# Side-chain substitutions in a minibinder against a DUF4252 protein

The target was a DUF4252 domain-containing protein from Bacteroidia.

Target sequence: MKFQNIKIKLLLFAVLVSTCTSVHAQINWIKTKSKKSKISFELPEKPNIRNQELNSIKSEIFSHRDAANIFGIVASDFSAIDVDFNHSDPSEYYEQMKEGSLLSSDAILISEQSVVYKKLLGKEIVYTMMLGKHEYTYFKRFFFKDQFIYQFTIGGPTRMKQVLLDKKMLFFNSIQFE

Starting binder sequence: SEERRERREKVEAAIEAMREEIKELKELIEERRDDEDDSDDDPDLEEAIEMYIMIEDDIAAIERLVAFVKERSE

Folding the sequences together gives this model.
Amino acid sequence: MKFQNIKIKLLLFAVLVSTCTSVHAQINWIKTKSKKSKISFELPEKPNIRNQELNSIKSEIFSHRDAANIFGIVASDFSAIDVDFNHSDPSEYYEQMKEGSLLSSDAILISEQSVVYKKLLGKEIVYTMMLGKHEYTYFKRFFFKDQFIYQFTIGGPTRMKQVLLDKKMLFFNSIQFE
Amino acid sequence: SEERRERREKVEAAIEAMREEIKELKELIEERRDDEDDSDDDPDLEEAIEMYIMIEDDIAAIERLVAFVKERSE
């Protein structure tokens, strides 16, 4: 019974997202800058943006998709919680976030590693899931800076992993903090 | 500590609810494939559901982190 409403809401969401024209030349990726979340990054075109608040955590959510890949950015403001990410080792926090991500989608973890990017210690995970009869691969990076927690995800069909890897490089290397 | 247990159980229940919802979405896609579907719609729908799941995963990560951080500050 509740599933009929979820089905309708998802179809409406899918229709909204699918009406975007998504064809852009890769060399002309567009910069998105958020003063609120103190980040910028590049995508093939302007993202859909929405705001959400849950448990006093305000999140800014950016999403984009093209014919092969999905892109996601979530910036969550933890200022309502007394945590100083600049003076903490965030590895325990990244473990909790990894577990939440994998359990929610029942995903299979392929790899995980620490990354150092622009002097920030982050974490990258690679995981897969089945959707229908197709396998999909996702690269996700977690970063903590000041009061913000950031999640950057790019995904796509495993059978097209070279396209995914090429776009991953462009997307993740475009991230700037502040 | 009873407050900690209740908070953890609440987060675990929320993530389990998200997981069940995602499982049903995956099953829905399987049902549509078994019907001779119009091929024009399936890749766009799969990608939209894929993006929805990605965002749900990000929310689950934040919920789990919030509970963990609050436990440490108590």

All structures and effects on binding described here were estimated computationally, and none was measured.

## 1. Mutant R33->E, A48->D, F68->Y

Bearing R33->E, A48->D and F68->Y, the binder was predicted to bind more strongly than the starting design. On helix 1, E33 hydrogen-bonded to the backbone of target K133, where arginine had only packed. On helix 2, D48 gained a salt bridge with target R65, and Y68 retained the packing against target E92, Y93 and Q96 while hydrogen-bonding to E92. Any of these bonds could have contributed. This mutant became the baseline, the design from which subsequent mutants were made and judged.

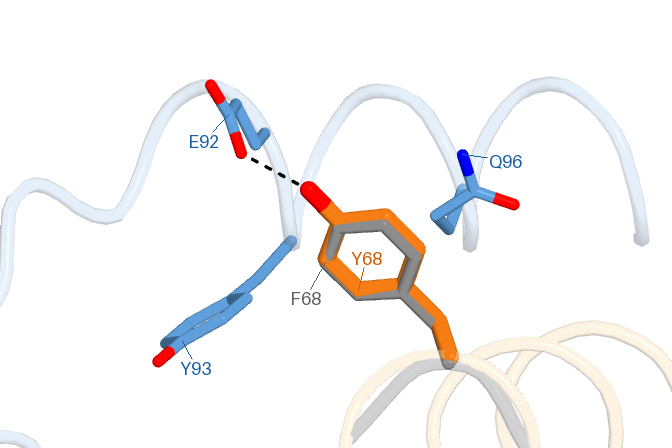
F68->Y beside target E92, Y93 and Q96, with the old side chain gray, the new one orange and target residues blue. Throughout, dashed lines are the polar contacts of just the one model drawn; the description keeps to bonds found in a majority of the models.

## 2. Mutant I22->R, E63->Y

On assessment, I22->R with E63->Y appeared to hurt predicted binding severely. On helix 1, R22 kept isoleucine's contact with target S104 but lost S105; on helix 2, Y63 lay against target L54 as glutamate had. Binder D57 lost hydrogen bonds to target S101 and S105, suggesting that the long, charged arginine may have disturbed this serine cluster.

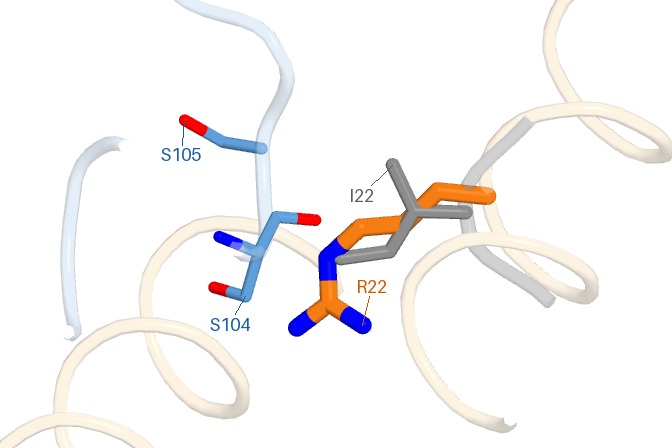
I22->R beside target S104 and S105.

## 3. Mutant E33->I, I62->F, E63->D

Between the mutant carrying E33->I, I62->F and E63->D and the baseline, the predicted advantage lay heavily with the baseline. The mutant could not be placed reliably, so its contacts were unknown. Binder I62 had rested against target I57, S76 and F78, where a phenyl ring may have been too bulky.

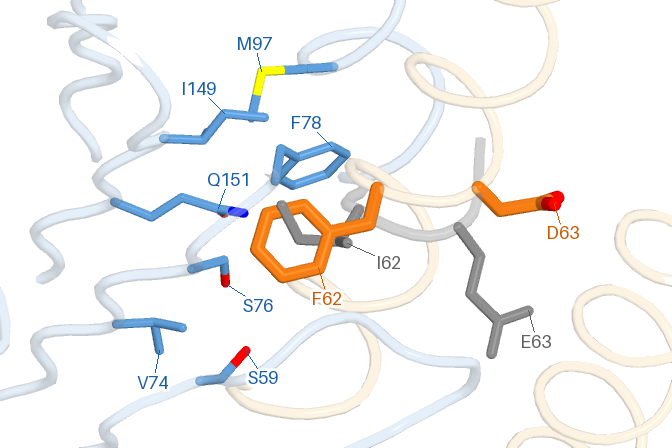
I62->F and E63->D near target V74, S76, F78 and M97.

## 4. Mutant M18->K, E33->R, L65->Q

Introducing M18->K, E33->R and L65->Q produced no clear shift in predicted binding, and the baseline was retained. Binder position 18 remained peripheral, and R33 gave up the bond to target K133. On helix 2, Q65 kept leucine's contacts with target F78, Y93, M97 and I149 and hydrogen-bonded to the Y93 backbone, perhaps offsetting the cost of burying an amide.

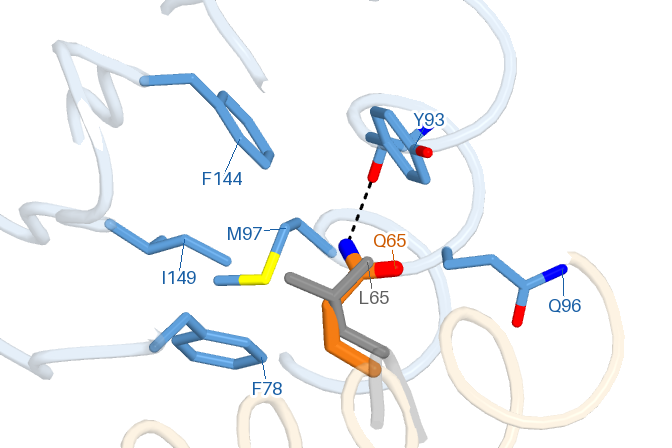
L65->Q among target F78, Y93, M97 and I149.

## 5. Mutant E33->R, I59->A, L65->I

The swaps E33->R, I59->A and L65->I gave a worse predicted binder. R33 again lacked the bond to target K133, and position 59 on helix 2 stayed marginal. I65 kept leucine's partners and added target Q96, while binder R19 lost its salt bridge with target D106. Since R33 had been tolerated in the preceding mutant, the other two swaps, both unlike the original residues in shape, were likelier causes.

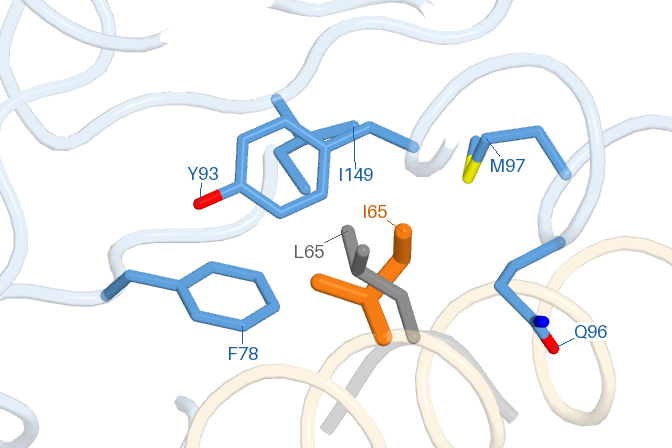
L65->I among target F78, Y93, Q96, M97 and I149.

## 6. Mutant K26->I, E33->T, E63->Q

With K26->I, E33->T and E63->Q, the binder was expected to bind less strongly. On helix 1, I26 could not replace lysine's hydrogen bond to the backbone of target S105, and the shorter T33 lost the bond to target K133. Q63 gained hydrogen bonds to target L54 and N55, which apparently did not compensate.

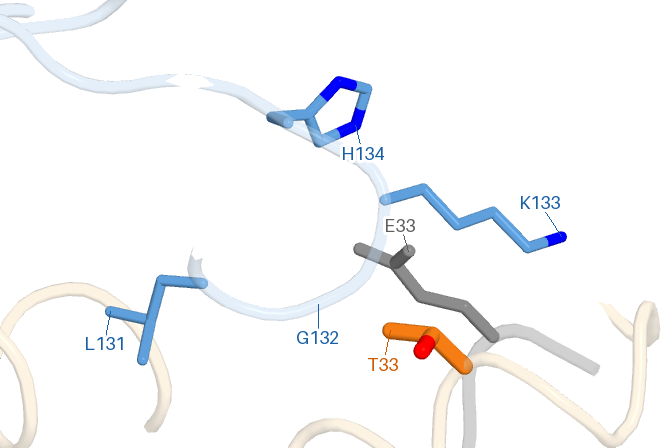
E33->T beside target L131, G132, K133 and H134.

## 7. Mutant K26->R, I59->G, A61->I

The combination K26->R, I59->G and A61->I appeared highly damaging to modelled binding. R26 exchanged the bond to target S105 for links to D106 and M130. On helix 2, I61 touched target G100 and Q151 as well as alanine's partner M97, and the salt bridges to target R65 were rearranged. Crowding by isoleucine and loosening of the helix by glycine were both plausible.

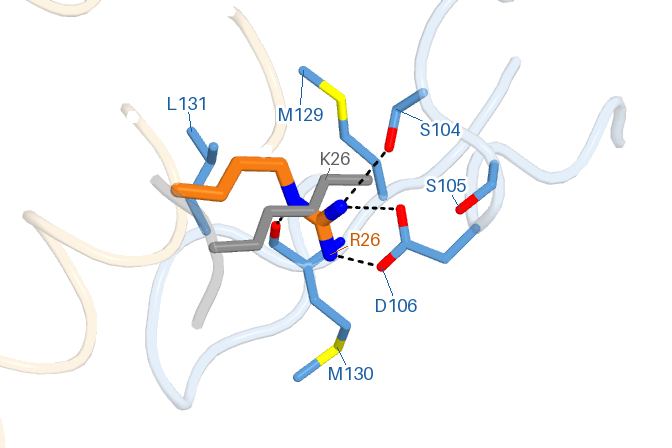
K26->R near target S105, D106, M130 and L131.

## 8. Mutant E50->A, M51->F

When E50->A with M51->F was set against the baseline, the predicted advantage went to the mutant. Both positions lay on helix 2. Glutamate had been lodged among target I70, L131, Y136 and Y138; A50 touched Y136 and hydrogen-bonded to Y138 through its backbone. F51 kept methionine's contacts with target S63, R65 and I70. Removing a charge from nonpolar surroundings, or adding a rigid ring, may have helped. This mutant became the baseline.

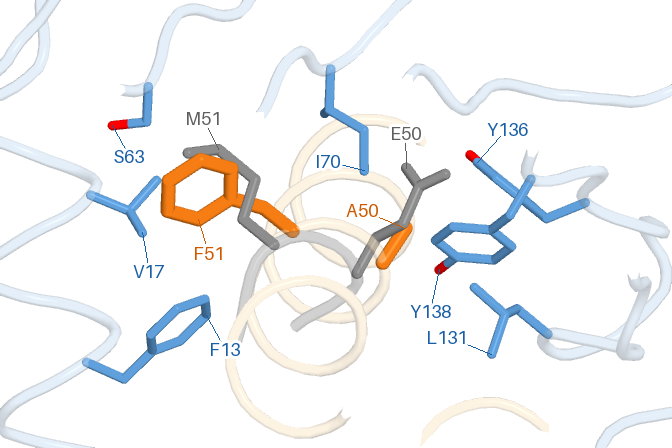
E50->A and M51->F near target S63, I70, Y136 and Y138.

## 9. Mutant I62->V, R64->K

Introducing I62->V and R64->K on helix 2 brought a decline in predicted binding. The smaller V62 retained target F78 but lost I57 and S76, presumably underfilling the site. K64 formed a salt bridge with target E99 but lost arginine's hydrogen bond and packing with Q96.

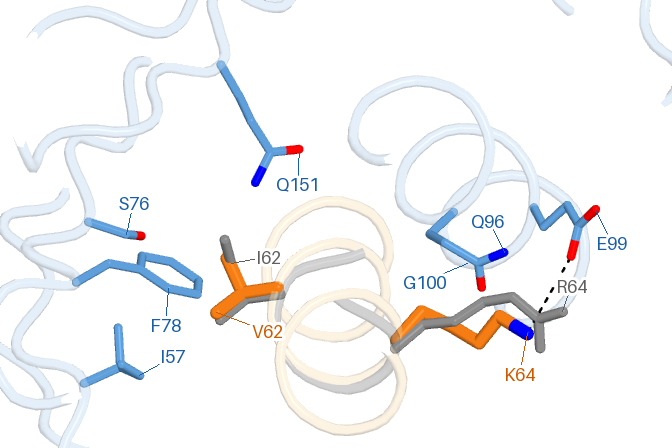
I62->V and R64->K near target I57, S76, F78, Q96 and E99.

## 10. Mutant I53->V, A60->L

The helix 2 swaps I53->V and A60->L yielded a far worse predicted binder. They kept their respective partners, target M129 and G100, but binder I15 and R19 lost contact with target L103 and D106. Leucine may have been too large for the close approach to G100, displacing helix 1.

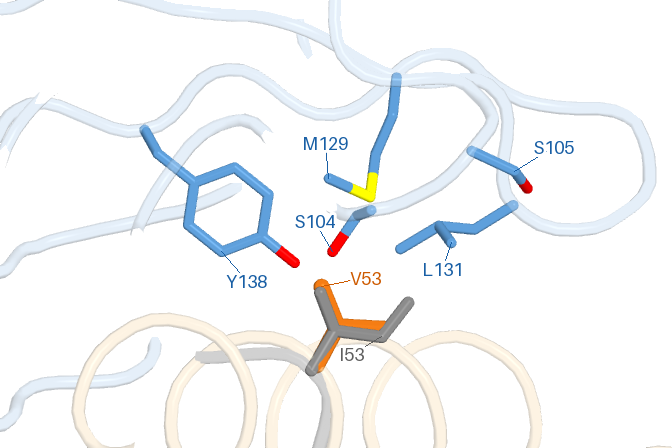
I53->V near target S105, M129, L131 and Y138.

## 11. Mutant E33->M, E36->F

Bearing E33->M and E36->F, the binder was predicted to bind much less strongly. M33 made no lasting contact, forfeiting the bond to target K133. In the binder's loop, E36 had only grazed K133, whereas F36 settled on target L131 and G132. The binder shifted and lost the salt bridge to target D106, perhaps drawn away by the new hydrophobic contact.

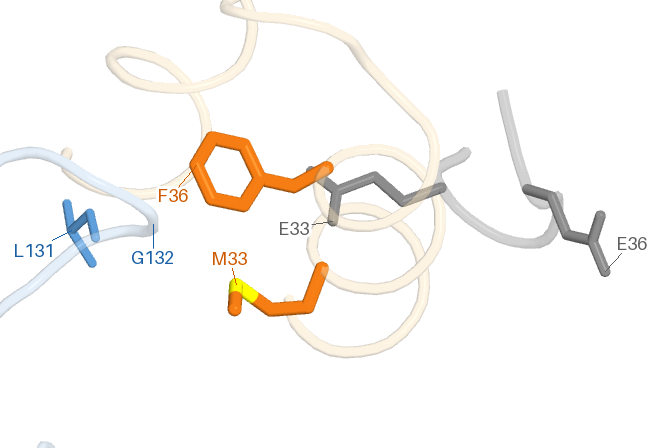
E33->M and E36->F near target L131 and G132, with the old binder laid onto the new pose.

## 12. Mutant E46->M, A61->Y, E63->Y

Together, E46->M, A61->Y and E63->Y appeared to impair computed binding greatly. On helix 2, M46 lost glutamate's hydrogen bonds to target H134 and Y136, although Y63 gained one to target Q52. Y61 lay against target G100 instead of M97, suggesting that a ring could not fit alanine's site.

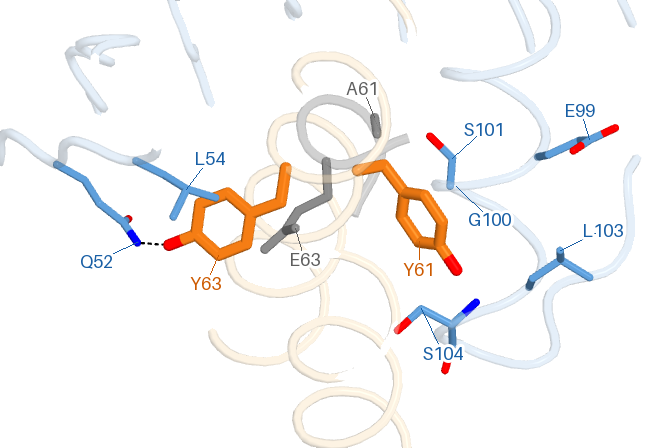
A61->Y and E63->Y near target Q52, L54, G100 and S101.

## 13. Mutant D58->N, A60->L, S73->M

Comparing the D58->N, A60->L and S73->M mutant with the baseline, the prediction strongly favored the baseline. On helix 2, neutral N58 reduced the salt bridge with target K140 to a hydrogen bond, L60 only brushed target G100, and M73 gained contact with target D82. Lost charge pairing and excess bulk at position 60 were both credible causes.

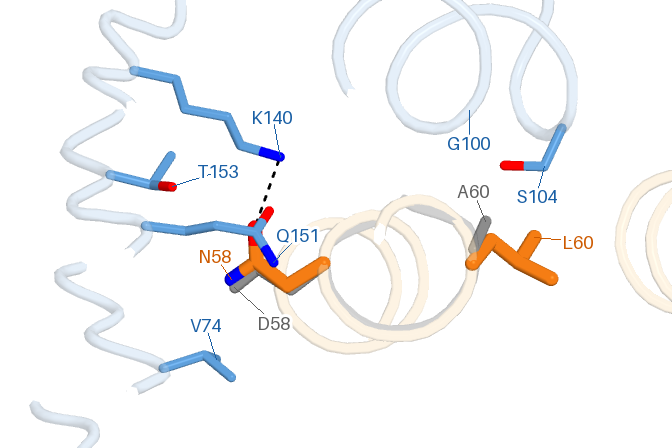
D58->N and A60->L near target V74, G100, K140 and Q151.

## 14. Mutant I29->L, A60->L

Introducing I29->L and A60->L caused a steep decline in predicted binding. On helix 1, L29 kept target L131 but lost G132, while L60 moved from target G100 to L103. As in both earlier L60 mutants, binder I15 lost target L103. This recurrence implicated leucine at position 60, although that swap was never examined alone.

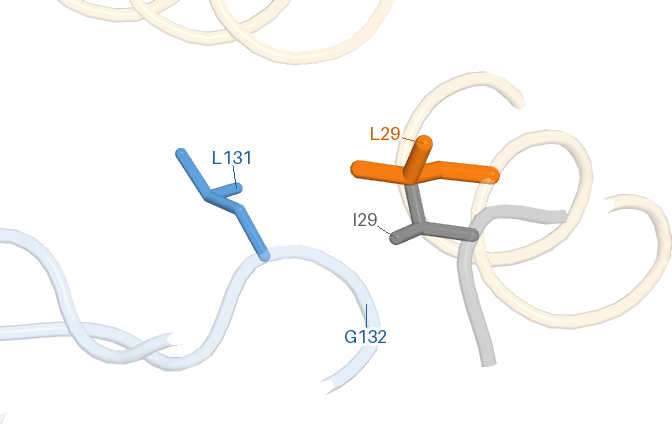
I29->L beside target L131 and G132.

## 15. Mutant E33->Q, D48->A, D57->N

The swaps E33->Q, D48->A and D57->N gave a weaker predicted binder. Q33 preserved glutamate's contacts, but A48 lost the salt bridge with target R65. On helix 2, N57 still bonded to target S101, S105 and Y127 but lost S104, possibly because an amide accepts fewer hydrogen bonds than a carboxylate.

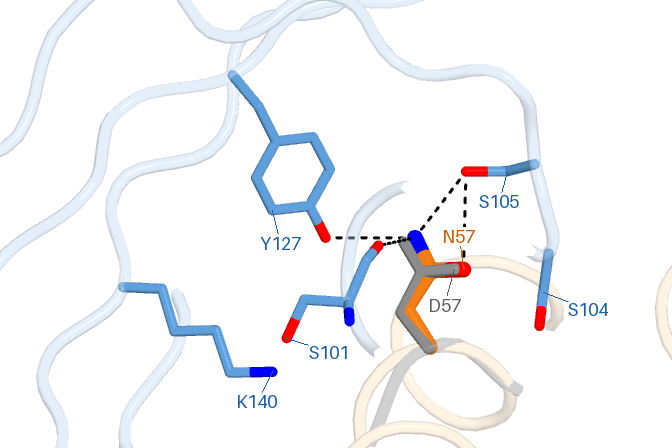
D57->N among target S101, S104, S105 and Y127.

## The final design and the target's preferences

The best design was mutant 8, carrying R33->E, A48->D, E50->A, M51->F and F68->Y. It was predicted to bind far better than the starting design, with a confidently modelled interface.

Final binder sequence: SEERRERREKVEAAIEAMREEIKELKELIEEREDDEDDSDDDPDLEEDIAFYIMIEDDIAAIERLVAYVKERSE

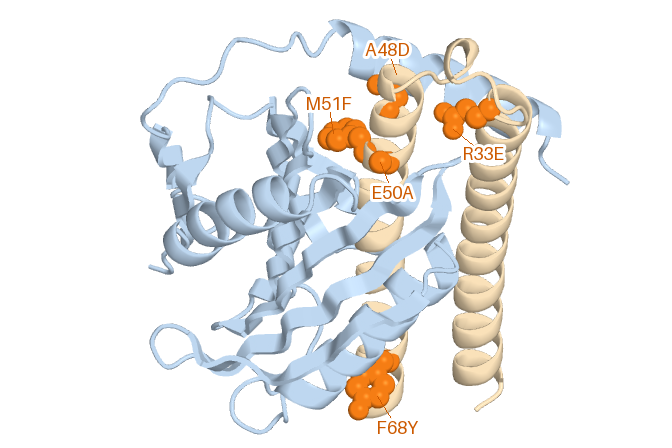
The whole final complex, with the target pale blue, the binder pale orange and the side chains that differ from the start as orange spheres.

Because swaps were always combined, preferences at single positions remained inferences. Helix 2 carried most of the interface. There the predictions favored acidic binder residues at 48, 57 and 58, facing target R65, the serine cluster and K140 respectively, and at 46, facing target H134 and Y136. They favored alanine at 50, 60 and 61, phenylalanine at 51, isoleucine at 62, arginine at 64 and tyrosine at 68. Leucine suited position 65, where glutamine also appeared tolerable. On helix 1, they favored R19 opposite target D106, isoleucine at 22 and 29, lysine at 26 and, less strictly, glutamate at 33.

The predictions disfavored mutants that added bulk at binder positions 60 and 61, resized I62, neutralized the acidic contacts of helix 2, or placed an aromatic ring at loop position 36.